Editing a nanobody against a Bacteroidota cupin

The surface this nanobody covered was a mixed one: a histidine-rich loop with an arginine near its start, a greasy patch on a strand, and a short helical stretch bearing two acidic residues. It belonged to a cupin domain-containing protein from Bacteroidota.

Target sequence: MNVFHQLESTPEKEIFGGWFGRMIHGENMTISYFRAKAGSILPRHSHPHEQISTVLEGELELTIGEETRICRLGDVAVIPSNVEHQARALTDVRVMDVFAPVREDYR

Starting nanobody: QVQLQESGGGLVQAGGSLRLSCTVSGRTSSVKAMGWFRQAAGKGREFVAAMLLLSGTTYHTDSVKGRFTISKDSAKNTMYLQMNSLKPEDTAVYYCAHSERSFLEVFDPSNYNWGQGTQVTVSS

Modelled complex:
Amino acid sequence: MNVFHQLESTPEKEIFGGWFGRMIHGENMTISYFRAKAGSILPRHSHPHEQISTVLEGELELTIGEETRICRLGDVAVIPSNVEHQARALTDVRVMDVFAPVREDYR
Amino acid sequence: QVQLQESGGGLVQAGGSLRLSCTVSGRTSSVKAMGWFRQAAGKGREFVAAMLLLSGTTYHTDSVKGRFTISKDSAKNTMYLQMNSLKPEDTAVYYCAHSERSFLEVFDPSNYNWGQGTQVTVSS
């Protein structure tokens, strides 16, 4: 198992229309680096994985439960397990997500 | 091949609840997503809810948000749709569906194989 990774040589995977991610998996967690073009929508959904999202570039409209915010560089959101959330890219965005447990579906 | 057996439909007063069940048999390992669609009289089938089985990710159409919940019992190979706070406009034939396709196609009815449907009627 490689413990060092180079992000730019990690394959990109489209996980929903317009949302492209590069994934690194540990034993108990997954980190995903997503990009999306302005106007892309990740529809309202929930999953058992706890998720922490931080915006690396651009403006992301993030709805978690009933609360909506525009998130920018340095904004961090915690999405508890099984809480509905959705995202809308207001600009081109880059977002880093951490999931626990591992997102087996992203492998 | 995969077989679906739906149950739990019926007549209920507005504000009431029903739980639909869909039991899956056959090549269950090929199933990547499951969901519920509904068809009101004179209309096409519309998406209600879906689940991606490996991740547990769920989707619900906006008109049922907070009222309907999709879930599964893997030991029984059964998917459920819990329907609360029912309204007359929820009256429809509800279809259980399955797909071998990934998350990208969860809303597209053409990528699903269907059960026979169960009638839900909500009286005012």

Structures and binding outcomes alike were computed, and none was measured. Residues are numbered sequentially along each chain, not by an antibody scheme.

In the starting model, the binder's CDR2 lay against the target's H45, S46 and D105. The framework just after it met target R44 and E66, while F103 and F107 of CDR3 covered target I15, F16 and P43. Each variant was compared with its parent, the best design up to that point.

1. S55K, in the binder's CDR2, was predicted to be severely damaging. The serine had rested against target D105, so a lysine might have been expected to form a salt bridge, but the variant could not be placed on the target with confidence. Perhaps the long side chain needed more room than the site offered.

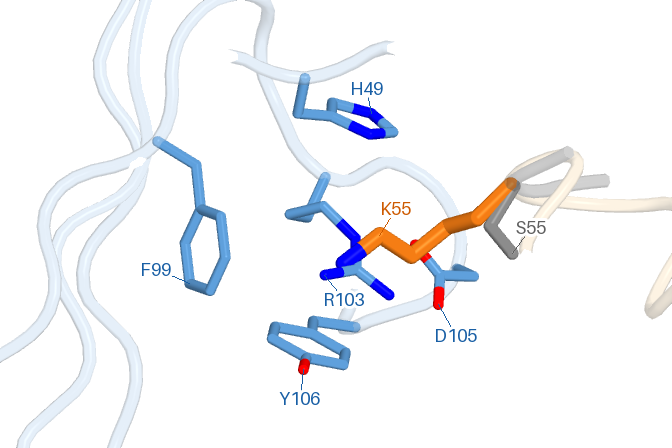
S55K laid onto the parent's pose near target H49, R103, D105 and Y106, with the old side chain gray, the new one orange and target residues blue. The close-ups each come from a single predicted structure, whose polar contacts are dashed; the text counts only contacts that most of the models share.

2. The CDR2 edit T58S was predicted to be neutral. Serine, like threonine, made two hydrogen bonds with target S46, one between the backbones and one from the side chain. The two amino acids share a hydroxyl, and threonine's extra methyl apparently added little. The starting design remained the parent.

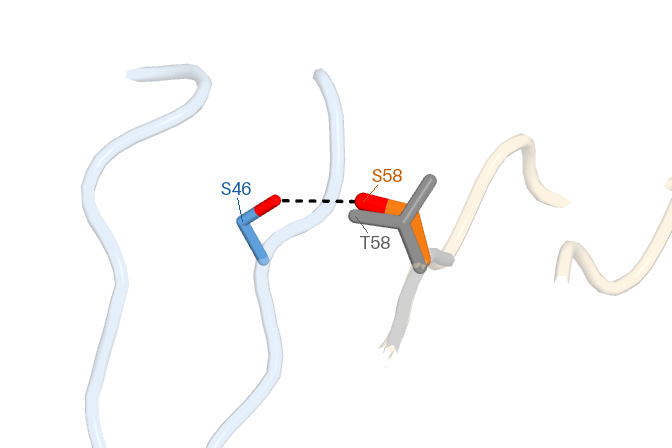
T58S beside target S46.

3. For F107K, in CDR3, the predicted effect was strongly negative. The binder's phenylalanine had lain against target F16 and P43, and with lysine there was no reliable model of the complex. Aromatic and proline rings offer nonpolar faces, which probably made poor company for a flexible, charged side chain.

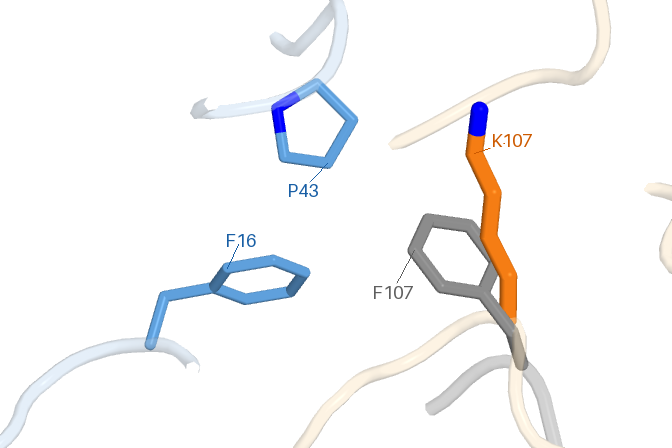
F107K with target F16 and P43.

4. L54M, in CDR2, was predicted to be tolerated, with no real gain. Leucine had touched target D105, and methionine reached target E104 as well. Both are hydrophobic and similar in volume, so they may have covered this edge of the site about equally well. The edit was not kept.

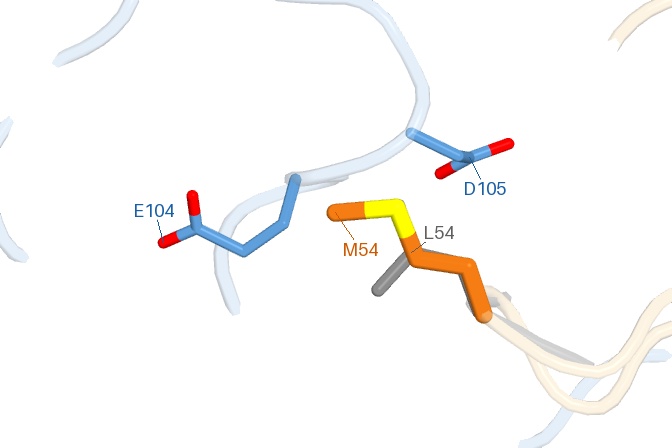
L54M next to target E104 and D105.

5. Shortening the binder's E105 in CDR3, with E105D, was predicted to be beneficial. The glutamate had no consistent contact with the target, and the aspartate only grazed target F16, too little to explain the gain. Aspartate keeps the charge but holds it closer to the backbone, where it may have helped shape the loop. This variant became the parent.

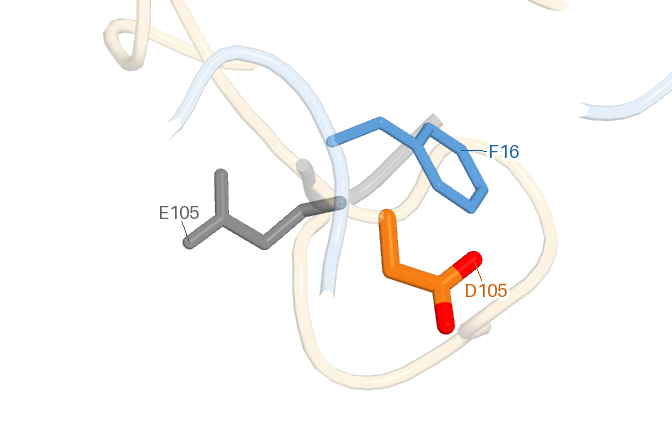
E105D near target F16.

6. F107Y was predicted to be deleterious. The binder's tyrosine sat against target F16 and P43 just as phenylalanine had, so the contacts showed no cause. One possibility is that the added hydroxyl paid a price for leaving water. Taken with the lysine result, this suggested that the patch preferred a wholly nonpolar partner.

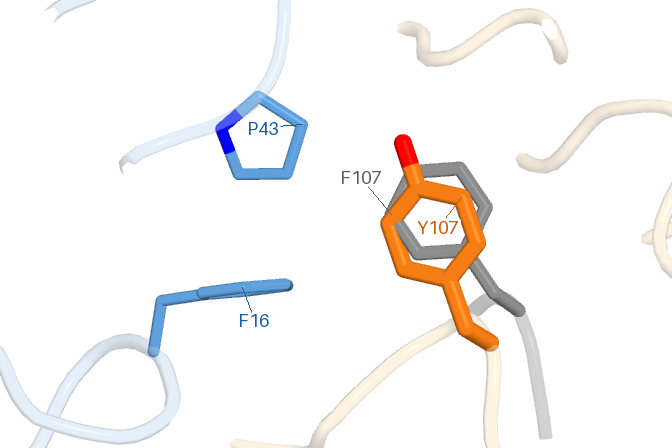
F107Y against target F16 and P43.

7. T58S in CDR2 and L104P in CDR3 were together predicted to be advantageous. Binder S58 kept both hydrogen bonds to target S46, and the proline brushed target F16 as lightly as the leucine had. Proline restricts the backbone and might have steadied CDR3. T58S had made no difference on an earlier parent, but L104P was never tried alone, so the gain belonged to the pair. Both edits were carried forward.

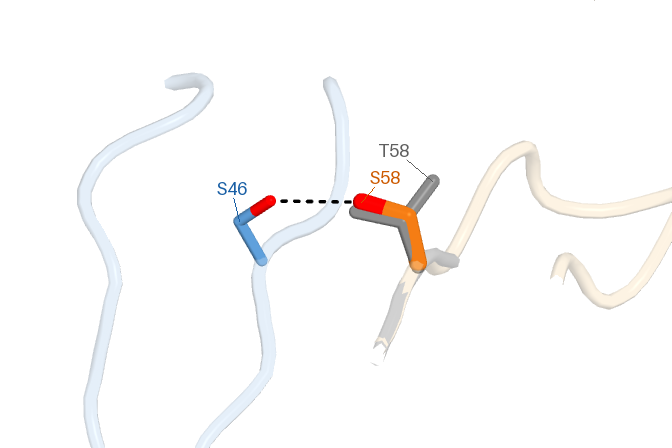
T58S, one of the two edits, beside target S46.

8. The combination of S55R and P104S was predicted to be highly deleterious. In the parent, binder S55 met target D105 and binder P104 skimmed target F16; the variant had no convincing docked position. Arginine may have been too large, as suspected for lysine, and losing the proline may have loosened CDR3. The two effects could not be separated.

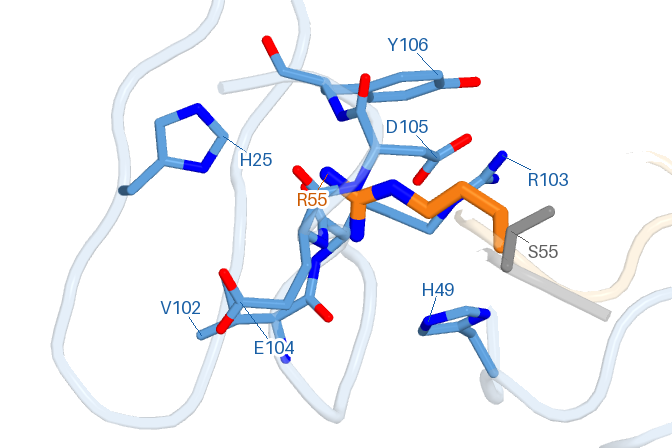
S55R laid onto the parent's pose among target H49, R103, E104, D105 and Y106.

9. D105Y, in the binder's CDR3, had a large negative predicted effect. The aspartate had made only glancing contact with target F16. An aromatic ring might have seemed a good match for that neighbour, yet the prediction no longer settled on a binding arrangement. Added bulk, lost charge or both could have been responsible.

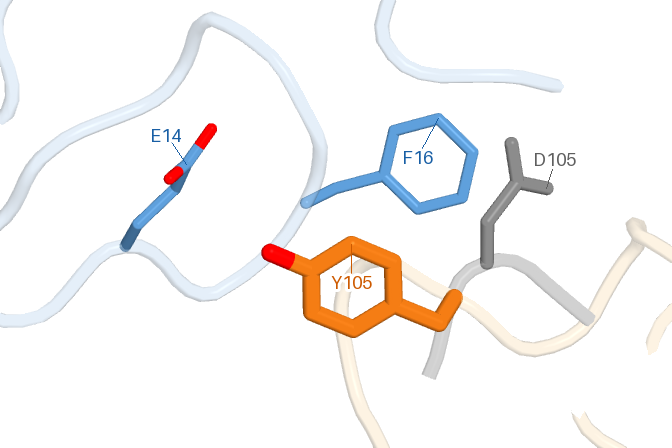
D105Y laid onto the parent's pose near target E14 and F16.

10. S55P was also predicted to be very damaging. Where the binder's serine had nestled against target D105, proline left the placement of the nanobody uncertain. Proline is compact, so length was an unlikely cause. Its ring removes the backbone NH and limits the available angles, and the edit also took away a hydroxyl, any of which could have upset this part of CDR2.

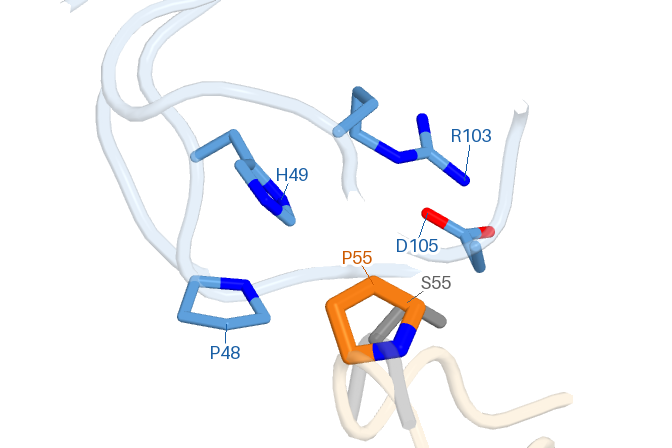
S55P with target P48, H49, R103 and D105.

11. Replacing the binder's aspartate with serine, D105S, was predicted to be strongly deleterious. The faint contact with target F16 persisted. Elsewhere, binder F103 lost its packing against target Y106, while binder T61 regained a backbone hydrogen bond to target R44 seen in the starting model. Since small serine and large tyrosine both fared badly, size alone was a poor explanation. A short acidic side chain may have helped hold CDR3 so that F103 sat well.

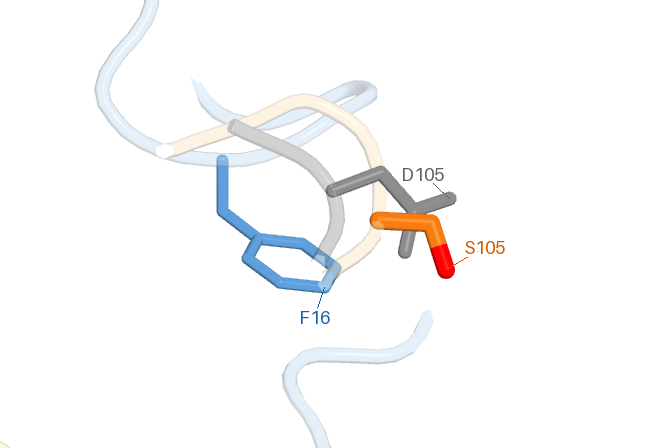
D105S near target F16.

12. With S55Y, the predicted effect was again sharply negative. The serine's contact with target D105 gave way to a complex that could not be modelled with any certainty. Every replacement tried at binder position 55 was larger than serine, and all fared badly, though arginine came with a second edit. A tight space with particular backbone demands would fit those results.

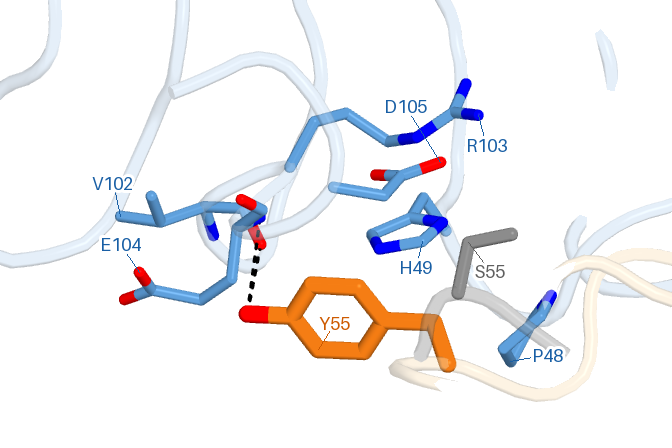
S55Y among target P48, H49, R103, E104 and D105.

13. L54I was predicted to be advantageous. In this parent the binder's leucine already touched both E104 and D105 of the target, and isoleucine did the same, so no new partner accounted for the gain. Unlike leucine and methionine, isoleucine branches right next to the backbone, which may have given a snugger fit or a stiffer CDR2. The variant became the new parent.

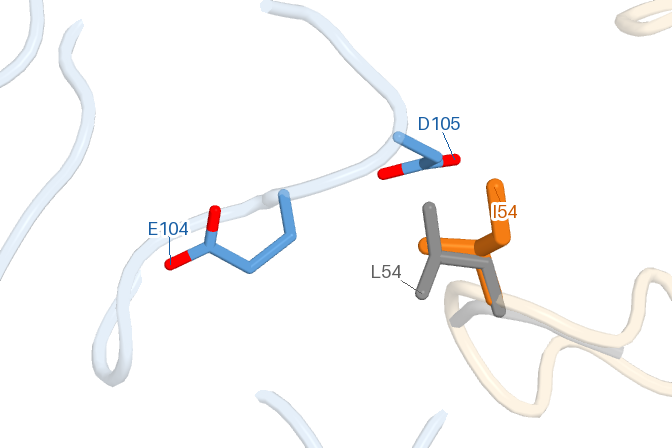
L54I next to target E104 and D105.

14. F103I, in CDR3, was predicted to be heavily damaging. By this stage the binder's phenylalanine spanned target I15, D105 and Y106, linking the strand to the helical stretch. Isoleucine made only slight contact with target E14 and I15. It was still hydrophobic, but evidently lacked the reach and flat face needed to cover both sides.

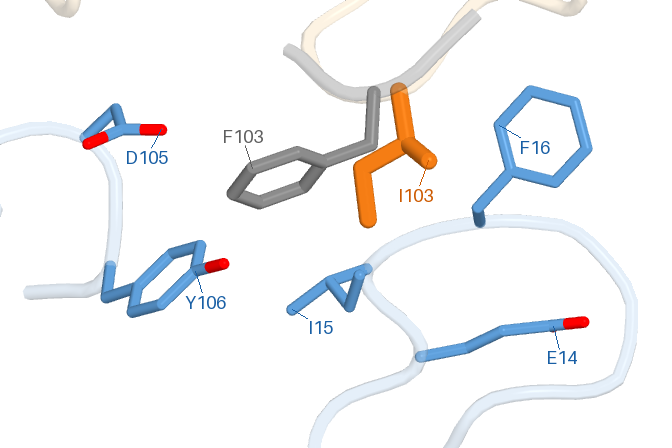
F103I with target E14, I15, F16, D105 and Y106.

15. Y59F in CDR2, paired with F103M in CDR3, gave a strongly negative predicted effect. Binder F59 still lay against target H45, but M103 kept only target I15, losing target D105 and Y106. Binder T61 again picked up its backbone hydrogen bond to target R44. The lost packing echoed F103I and made the methionine a plausible cause, although a cost from removing the tyrosine hydroxyl could not be excluded.

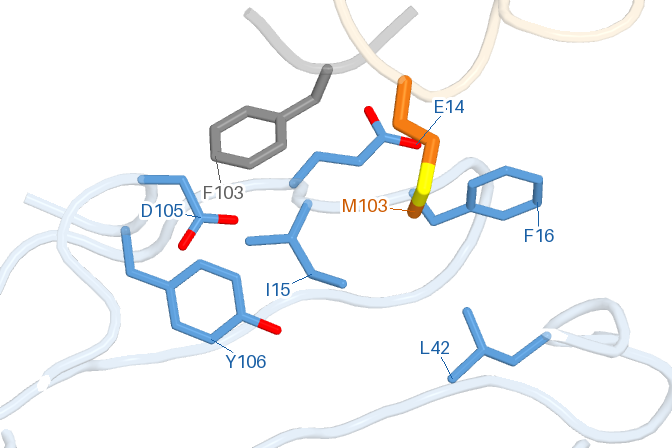
F103M, one of the two edits, with target I15, F16, D105 and Y106.

16. S58D was predicted to be damaging. The binder's backbone remained hydrogen bonded to target S46, but the side-chain bond disappeared. Serine and threonine can both donate a hydrogen bond, whereas a charged aspartate side chain can only accept one, which may explain why it could not stand in for them.

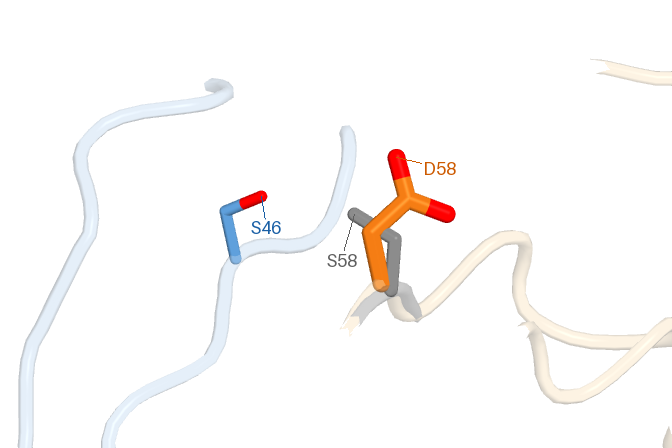
S58D beside target S46.

17. The CDR2 edit T57I was predicted to be severely deleterious. The binder's threonine had packed against target H45, and the isoleucine variant yielded no trustworthy bound structure. Both side chains branch near the backbone, but isoleucine is larger and has no hydroxyl. Crowding or lost polarity beside the target's loop could have been the reason.

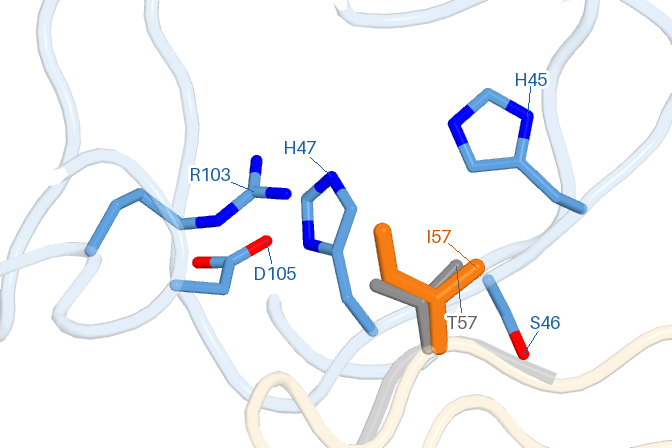
T57I among target H45, S46, H47, R103 and D105.

The best design overall was variant 13, carrying L54I, T58S, L104P and E105D. Its predicted binding was far better than that of the starting nanobody, and its interface was modelled with confidence.

Final nanobody: QVQLQESGGGLVQAGGSLRLSCTVSGRTSSVKAMGWFRQAAGKGREFVAAMLLISGTSYHTDSVKGRFTISKDSAKNTMYLQMNSLKPEDTAVYYCAHSERSFPDVFDPSNYNWGQGTQVTVSS

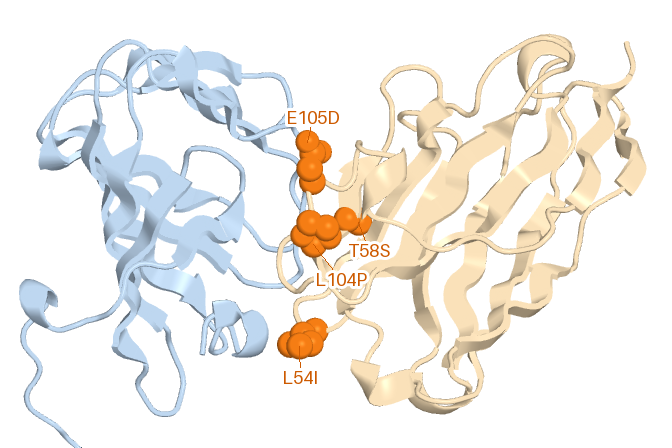
The whole final complex, with the target pale blue, the binder pale orange and the side chains that differ from the start as orange spheres.

Along the target's loop, the predictions favored small hydroxyl-bearing binder residues: threonine at 57 against target H45, and serine or threonine at 58 to bond with target S46. Binder Y59 added a ring against target H45. In the framework, the H60 backbone and the D62 carboxylate held target R44, while K65 formed a salt bridge with target E66 despite lying near the like charge of R44. Those framework positions were never edited, so their preferences remained untested.

Against the target's acidic E104 and D105, the predictions favored isoleucine at binder position 54 and serine at 55. In CDR3 they favored two phenylalanines, F103 to span target I15, D105 and Y106, and F107 to cover target F16 and P43. Between these, the binder did best with a short acid at 105 and with proline at 104, the latter gained alongside S58, although both hardly touched the target.

The predictions argued against bulk or proline at binder position 55, even bulk whose charge complemented the target. They also disfavored isoleucine at 57, aspartate at 58, giving up the ring at 103 or the acid at 105, and adding charge or a hydroxyl at 107.